The starting design was a 125-residue nanobody, modelled against a clostridial RNA polymerase sigma-28 factor, possibly just one domain of it. It lay across the target's helices, with CDR3 reaching out to the N-terminal loop. All structures and changes in binding described here were computed, and none was measured.

Target sequence: MKTFPQPLEAEEKQYYLQRLKEGDGQARDILVERNLRLVAHIVKKYQGTGEETEDLISIGTIGLIKAVTTFDSGKGSRLATYAARCVENVILS

Starting nanobody: DVQLVESGGGLVQPGGSLRLSCAASGRTYRKGAGGWFRQAPGKEREFVVAIDWRGKTADAVSLEGRFTISRDNAKNTVYLQINSLRPEDTAVYYCASIYWRDKGDDGEYSLVLYWGQGTLVTVSS

The predicted pose of the binder on its target:
Amino acid sequence: MKTFPQPLEAEEKQYYLQRLKEGDGQARDILVERNLRLVAHIVKKYQGTGEETEDLISIGTIGLIKAVTTFDSGKGSRLATYAARCVENVILS
Amino acid sequence: DVQLVESGGGLVQPGGSLRLSCAASGRTYRKGAGGWFRQAPGKEREFVVAIDWRGKTADAVSLEGRFTISRDNAKNTVYLQINSLRPEDTAVYYCASIYWRDKGDDGEYSLVLYWGQGTLVTVSS
């Protein structure tokens, strides 16, 4: 049974998002790692395709990396909403 | 831990082609996926293309299929073929790889992200 890291609390998320805007690569990597549960959640929609869950999570995580590296908090959208879209787009490609 | 080293960057003319390599070394975990990102001067790092361990690929639609990723698992190397180069493709290209890490202990199980140092591609006439 797999257990991904706990999601960031709201204050932690804001801290790392600010560090990310300042170019901090460690913040990027933490935001990716601490959002793996979102990827796993989204992958559930595609499990009936015969694809292995780990394969879907792996490629979906590339979508999460895309989301974290291109996220613009100034646009008023939430990271989770944007990330879900990026993850799904990569899975469907 | 894993070290990723990009190579193959350089100066090319518009319309040319280039092949980038990303070689992994060091202690390896079970492979997940690999990908390429790029960062032009003054811009955010952007997604280019990705490949999973079975060879399924995903690419950024805006790049119009000019970027092709492949993987040689025996050499622990991921490649990026860039065709029909344009001045706007000028950027530092970074490889990224993710690996499965089992903490061994009923504990956390994660994907670990590694980045290379980047290789510069300059497209200029």

Numbering runs sequentially along each chain, without an antibody scheme. The nanobody's A33, F37, F47, A50, I98, L111, L113 and W115 covered a largely nonpolar surface around the target's L36, T61, I62 and I65. Its arginines R30, R54 and R101 met target acids at the edges. In CDR3, W100 lay among the target's F4, E54 and I57, while residues 108 to 110 followed the target's loop from K2 to P5.

The first step was R30S/Y109E, and predicted affinity fell sharply. R30, in CDR1, had formed a salt bridge with the target's E54, while Y109 had rested against its K2 and shared a backbone hydrogen bond with T3. The variant could not be docked reliably. Serine cannot make that salt bridge, but either substitution could have been responsible.

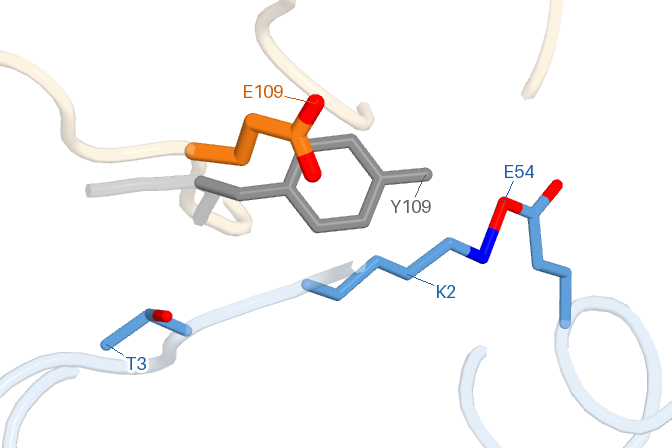
Y109E, laid onto the earlier design's pose, is shown near the target's K2, T3 and E54, with the old side chain gray, the new one orange and target residues blue. Only one of the repeated predictions is pictured each time, with dashes for its possible hydrogen bonds; the discussion ignores those that don't recur across predictions.

I98Y/E108Q, again on the starting design, also brought a large predicted fall. These CDR3 residues had touched different parts of the target, I98 the helical S58 and T61, and E108 the loop's P5. No dependable pose emerged, so it is only a guess that tyrosine was too bulky against the helix.

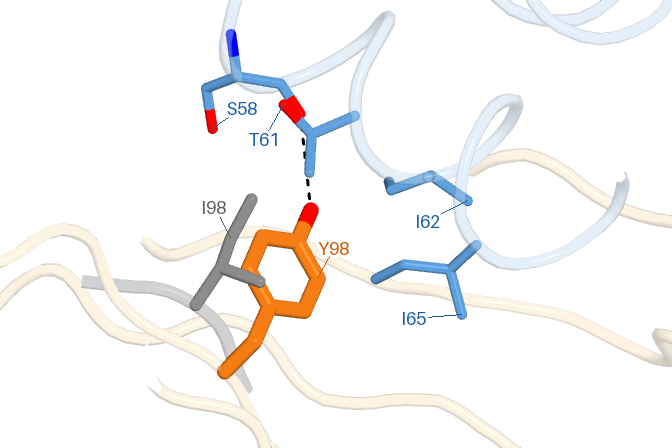
I98Y is shown with the target's S58, T61, I62 and I65.

With W100L/R101E, predicted affinity dropped steeply. Besides its nonpolar contacts, W100 had hydrogen-bonded to the target's S58, and R101 had paired with its E33. The variant's position was uncertain, but leucine lacks the indole's breadth and hydrogen-bond donor, and glutamate would offer E33 a like charge.

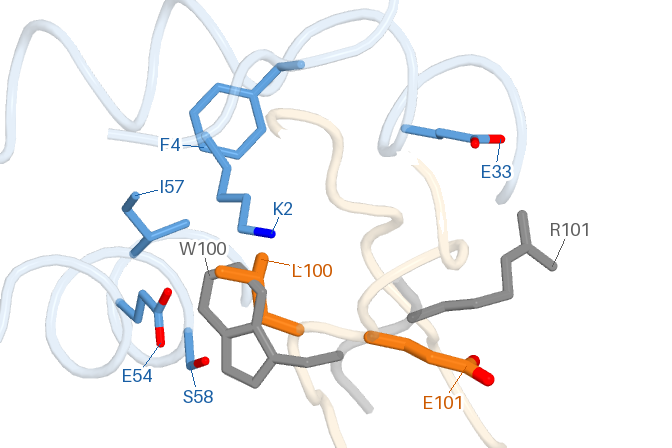
W100L and R101E are shown with the target's K2, F4, E33, E54, I57 and S58.

In CDR2, W53P/R54Y lowered predicted affinity greatly. W53 had leaned on and hydrogen-bonded to the target's D55, and R54 had formed salt bridges with E51 and D55. No reliable complex resulted. Removing a positive charge from this acidic patch may have mattered, as may proline's constraint on the loop.

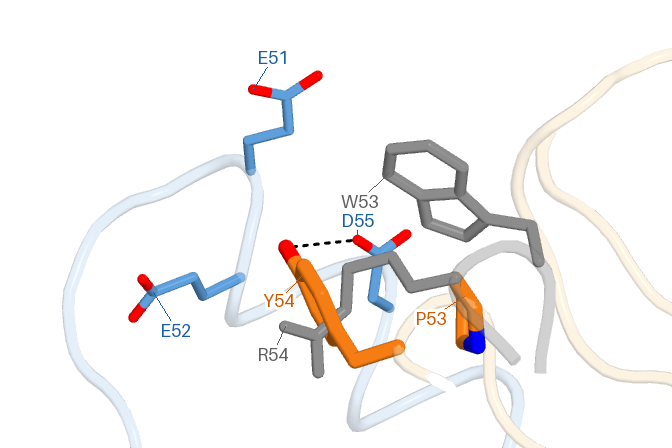
R54Y and W53P are shown with the target's E51, E52 and D55.

G32K/R101H came next, with a steep fall in predicted affinity. G32, in CDR1, had only grazed the target's S58, and there may have been little room for lysine. Histidine, short and mostly neutral, would hardly replace R101's salt bridge to the target's E33. Without a settled pose, neither idea could be checked.

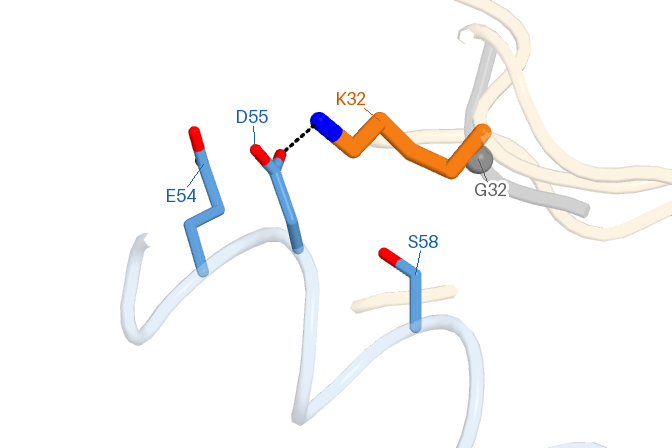
G32K is shown with the target's E54, D55 and S58.

After A33K/I98T, predicted affinity was far lower. A33, in CDR1, had sat against the target's S58 and I62, near where I98 met S58 and T61. This variant also lacked a trustworthy pose, perhaps because a long charged side chain and a small polar one suited that snug patch poorly. The starting design remained the best design so far.

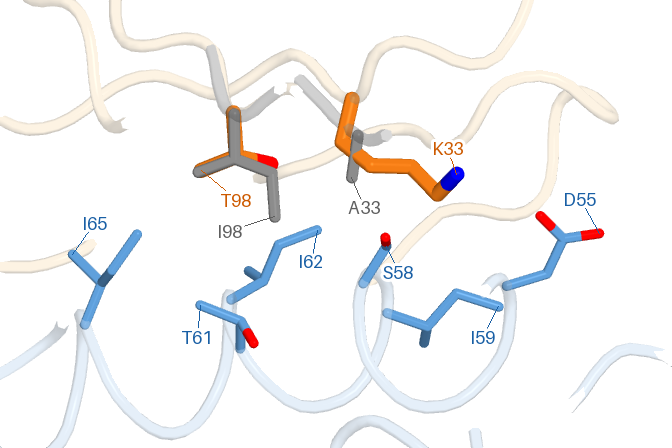
A33K and I98T are shown with the target's D55, S58, I59, T61, I62 and I65.

The next step, D52Y/Y109D, raised predicted affinity. In CDR2, D52 had scarcely reached the target's I59, whereas tyrosine lay against both I59 and D55, and removed a negative charge from an acidic neighbourhood. D109 kept the K2 contact and the backbone pairing with T3, and added contact with F4 and a further hydrogen bond to T3's backbone.

Elsewhere, the nanobody's W100 gained contact with the target's K2, though R30 came near that like charge and R54 lost its bridge to E51. Either substitution could plausibly have helped, and both were carried forward.

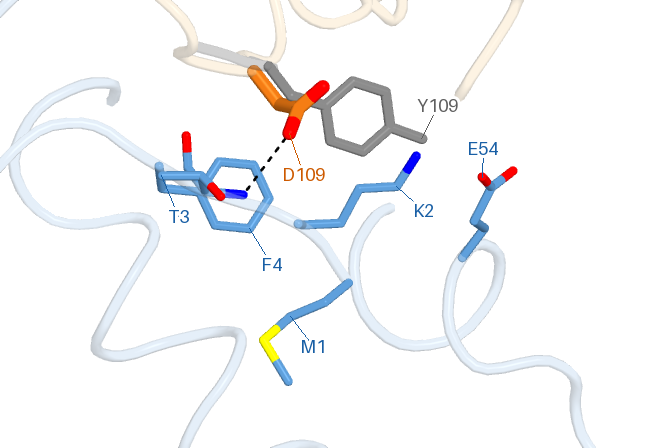
Y109D is shown with the target's M1, K2, T3, F4 and E54.

On that background, A50S/E108Y made predicted affinity rise. Serine at position 50, in CDR2, touched the target's I62 as alanine had. E108 had met only P5, but the tyrosine spread along T3, F4 and P5. That broader contact is the likelier explanation, though it was never tested alone. Although A33 lost contact with the target's S58, and Y52 with D55, this became the best design so far.

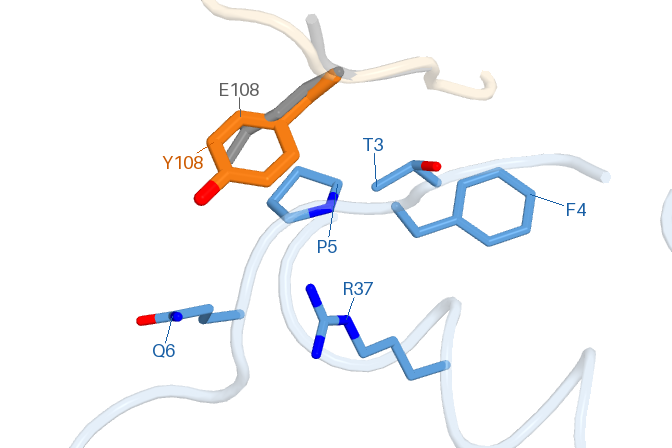
E108Y is shown with the target's T3, F4, P5, Q6 and R37.

Predicted affinity fell with R30N/D109N. N30 made no lasting contact, giving up the salt bridge to the target's E54. N109 retained K2 and the backbone pairing with T3, but lost F4 and the additional hydrogen bond. Asparagine is nearly aspartate's shape, which suggests that the carboxylate mattered for those contacts. The variant was set aside.

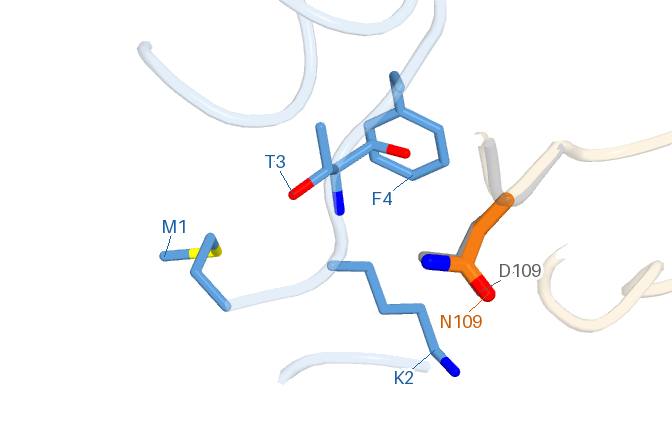
D109N is shown with the target's M1, K2, T3 and F4.

R30H/S110E produced a large predicted fall. Histidine likewise failed to hold the target's E54. In CDR3, S110 had hydrogen-bonded to the target's E33, but glutamate lay against T3 and P5 instead, possibly repelled by that acid. The salt bridges from the nanobody's R54 to D55 and from its D102 to K2 also disappeared, as did Y108's contact with F4.

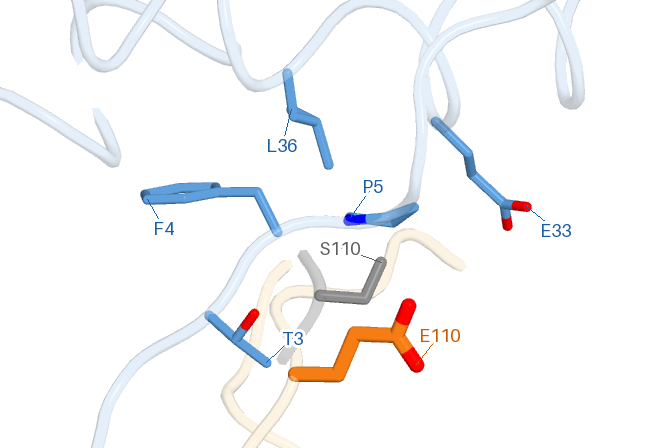
S110E is shown with the target's T3, F4, P5, E33 and L36.

When I98T/D109A was tried, predicted affinity dropped sharply. Threonine only brushed the target's T61 and I65, where isoleucine had sat firmly against S58 and T61. Alanine kept K2 and the backbone pairing with T3 but lost F4 and the extra hydrogen bond. A new contact between the nanobody's L113 and the target's V32 evidently did not compensate.

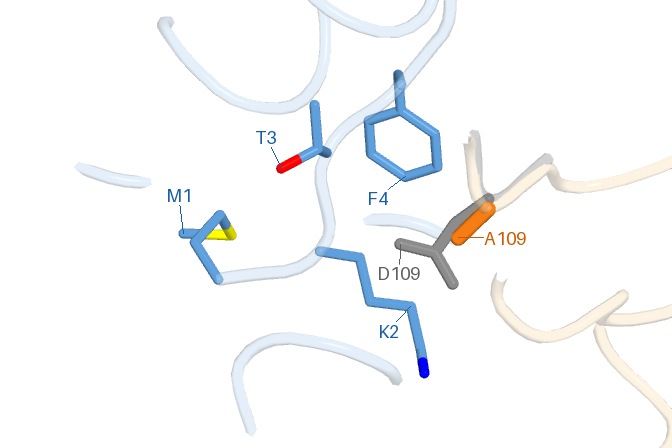
D109A is shown with the target's M1, K2, T3 and F4.

I98A/Y108V lowered predicted affinity. Alanine no longer reached the target's S58 and T61, and valine merely skimmed the T3 to P5 stretch that tyrosine had covered. The nanobody's D102 came near the like-charged E54, and L113 again reached V32. Lost packing probably contributed, but the contacts do not explain why this fall was smaller than the previous one.

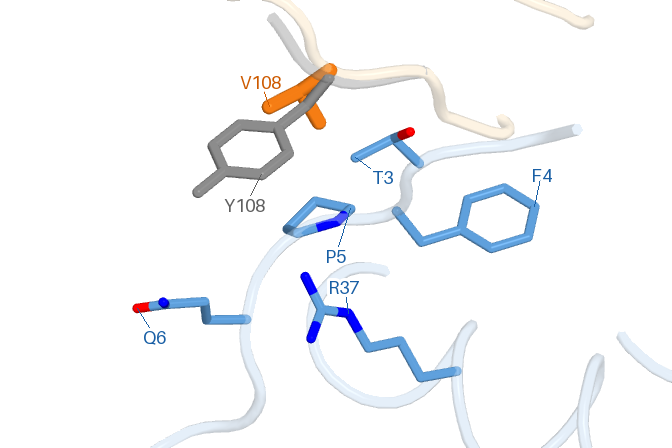
Y108V is shown with the target's T3, F4, P5, Q6 and R37.

With W100L/D109A, the predicted fall was large. W100 had linked the target's loop, at K2 and F4, to its helix, at E54, I57 and S58, while D109 held the same loop. As with the earlier leucine at position 100, no reliable pose was found. That suggests the tryptophan was an anchor, though it was never changed alone.

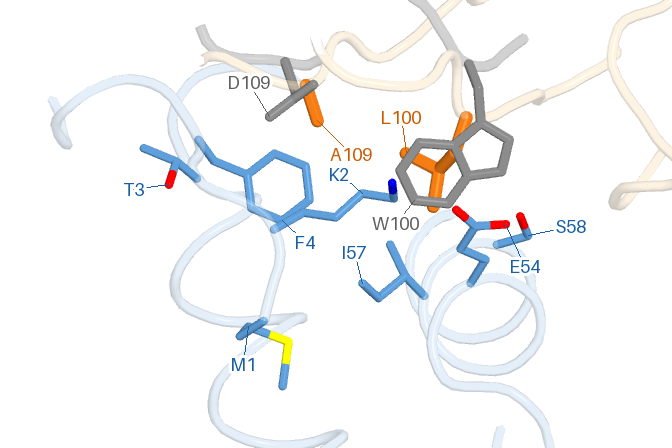
D109A and W100L are shown with the target's M1, K2, T3, F4, E54, I57 and S58.

Y108P/D109Y sent predicted affinity steeply down. Proline lost the tyrosine's hold on the target's T3, F4 and P5. Y109 touched K2 and F4 and hydrogen-bonded to E54, but both hydrogen bonds to T3 were gone, as was W100's contact with K2. Since tyrosine at 109 had paired with T3 in the starting design, the neighbouring proline may have distorted the backbone.

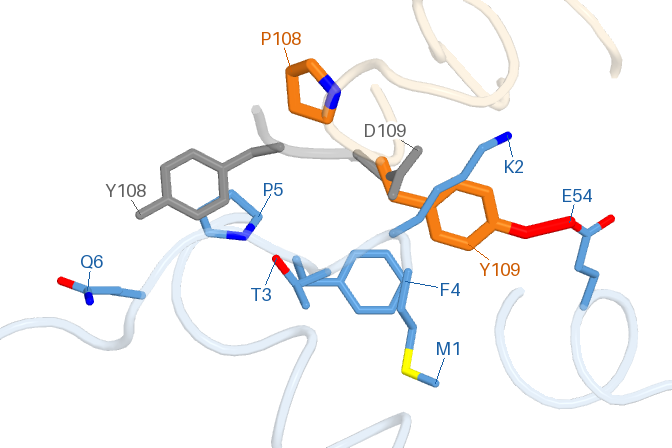
D109Y and Y108P are shown with the target's M1, K2, T3, F4, P5, Q6 and E54.

For G32V/S110A, predicted affinity fell a long way. Valine added a branched side chain where glycine had passed close to the target's S58, and alanine removed the hydroxyl that had bonded to its E33. The complex was too uncertain to distinguish crowding from the loss of that bond.

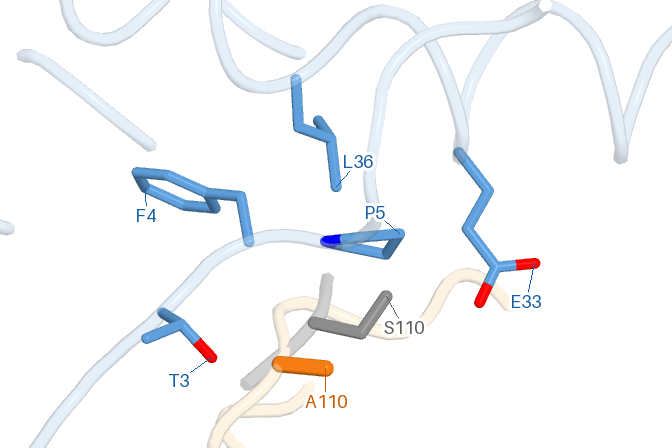
S110A is shown with the target's T3, F4, P5, E33 and L36.

R54H/L111F caused a sharp predicted fall too. R54 had been salt-bridged to the target's D55, and L111, in CDR3, had nestled among its L36, I57 and T61. No convincing pose remained. Histidine would be a weak partner for the acid, and a rigid phenyl ring may not have fitted the leucine's niche.

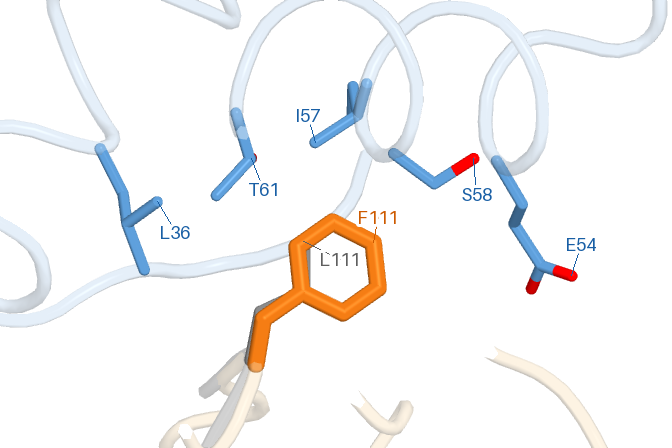
L111F is shown with the target's L36, E54, I57, S58 and T61.

Next came R30K/A33S, and predicted affinity fell heavily. Lysine preserved the charge but made no steady contact, so the bridge to the target's E54 may need arginine's reach and forked head. S33 gave up alanine's contact with I62 and only grazed S58. D109 also lost the target's F4, although the nanobody's W53 regained a hydrogen bond to D55.

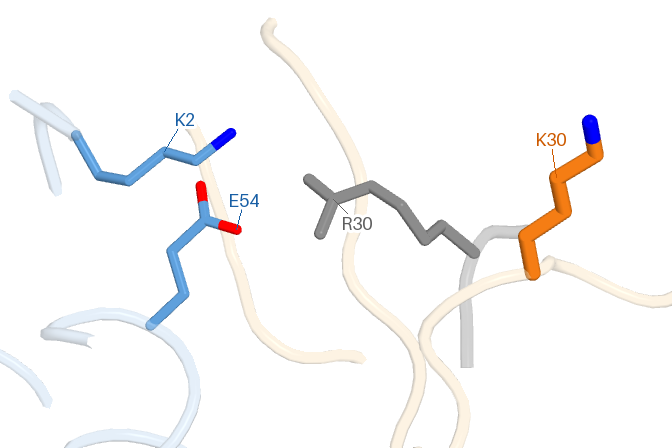
R30K is shown with the target's K2 and E54.

R30K/G32N left predicted affinity far lower as well. Lysine again missed the target's E54, and asparagine found no partner where glycine had brushed S58. The nanobody's A33 lost the target's I62 and its D109 lost F4, hinting that changes in CDR1 unsettled more than their immediate surroundings.

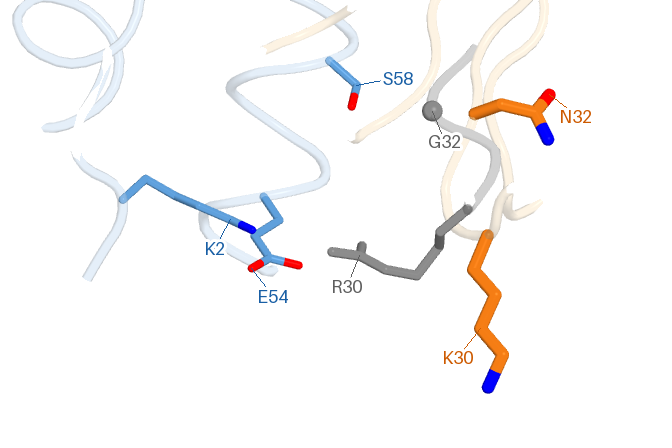
R30K and G32N are shown with the target's K2, E54 and S58.

S110D/L113I gave a large fall in predicted affinity. Aspartate lost the hydrogen bond to the target's E33 and only skirted F4, P5 and L36. At position 113 in CDR3, isoleucine kept leucine's contact with I65 and added V32, while I98 lost S58. An acid beside E33 seems the likelier cause, consistent with the earlier glutamate, though neither was tested alone.

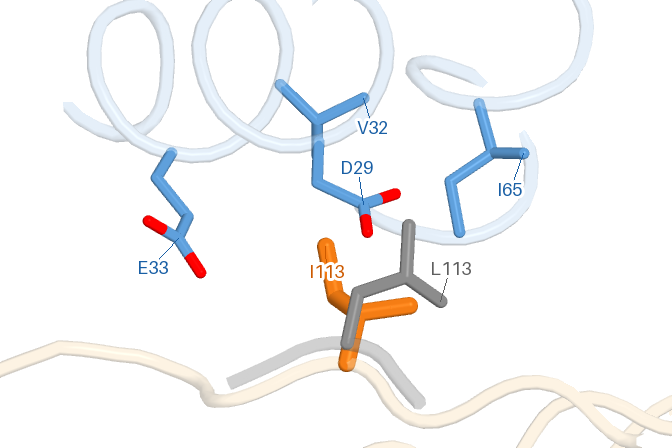
L113I is shown with the target's D29, V32, E33 and I65.

The best design overall was the starting nanobody with A50S/D52Y/E108Y/Y109D. Its predicted affinity was far above that of the start, with moderate confidence in the modelled interface.

Final nanobody: DVQLVESGGGLVQPGGSLRLSCAASGRTYRKGAGGWFRQAPGKEREFVVSIYWRGKTADAVSLEGRFTISRDNAKNTVYLQINSLRPEDTAVYYCASIYWRDKGDDGYDSLVLYWGQGTLVTVSS

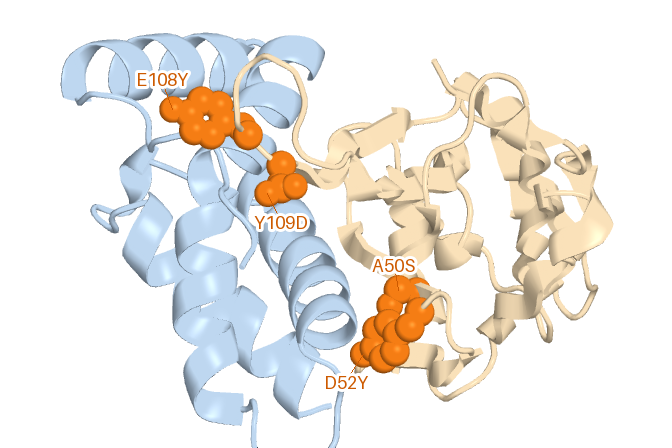
The whole final complex is shown with the target pale blue, the nanobody pale orange and the side chains that differ from the start as orange spheres.

Because substitutions always came in pairs, the preferences at single positions are inferences. Along the target's N-terminal loop, the predictions favor a broad aromatic at nanobody position 108, covering T3 to P5, and an aspartate at 109, hydrogen-bonded to T3's backbone. They favor a tryptophan at 100 to link that loop to the helix. Over the target's L36, I57, T61, I62 and I65, they favor closely fitting nonpolar side chains, with A33, I98, L111 and L113 supported by the framework's F37, F47 and W115, and with glycine kept at 32. At the acidic edges, they favor arginines at 30 and 54 for the target's E54 and D55, a tyrosine at 52 against I59, and a serine at 110 to bond with E33.

The predictions argue against acids facing the target's E33, proline beside the backbone pairing with T3, and shrinking the side chains at 98, 100 or 108. They also disfavor added bulk at 32, 33, 98 or 111, and any of the replacements tried for R30, even lysine.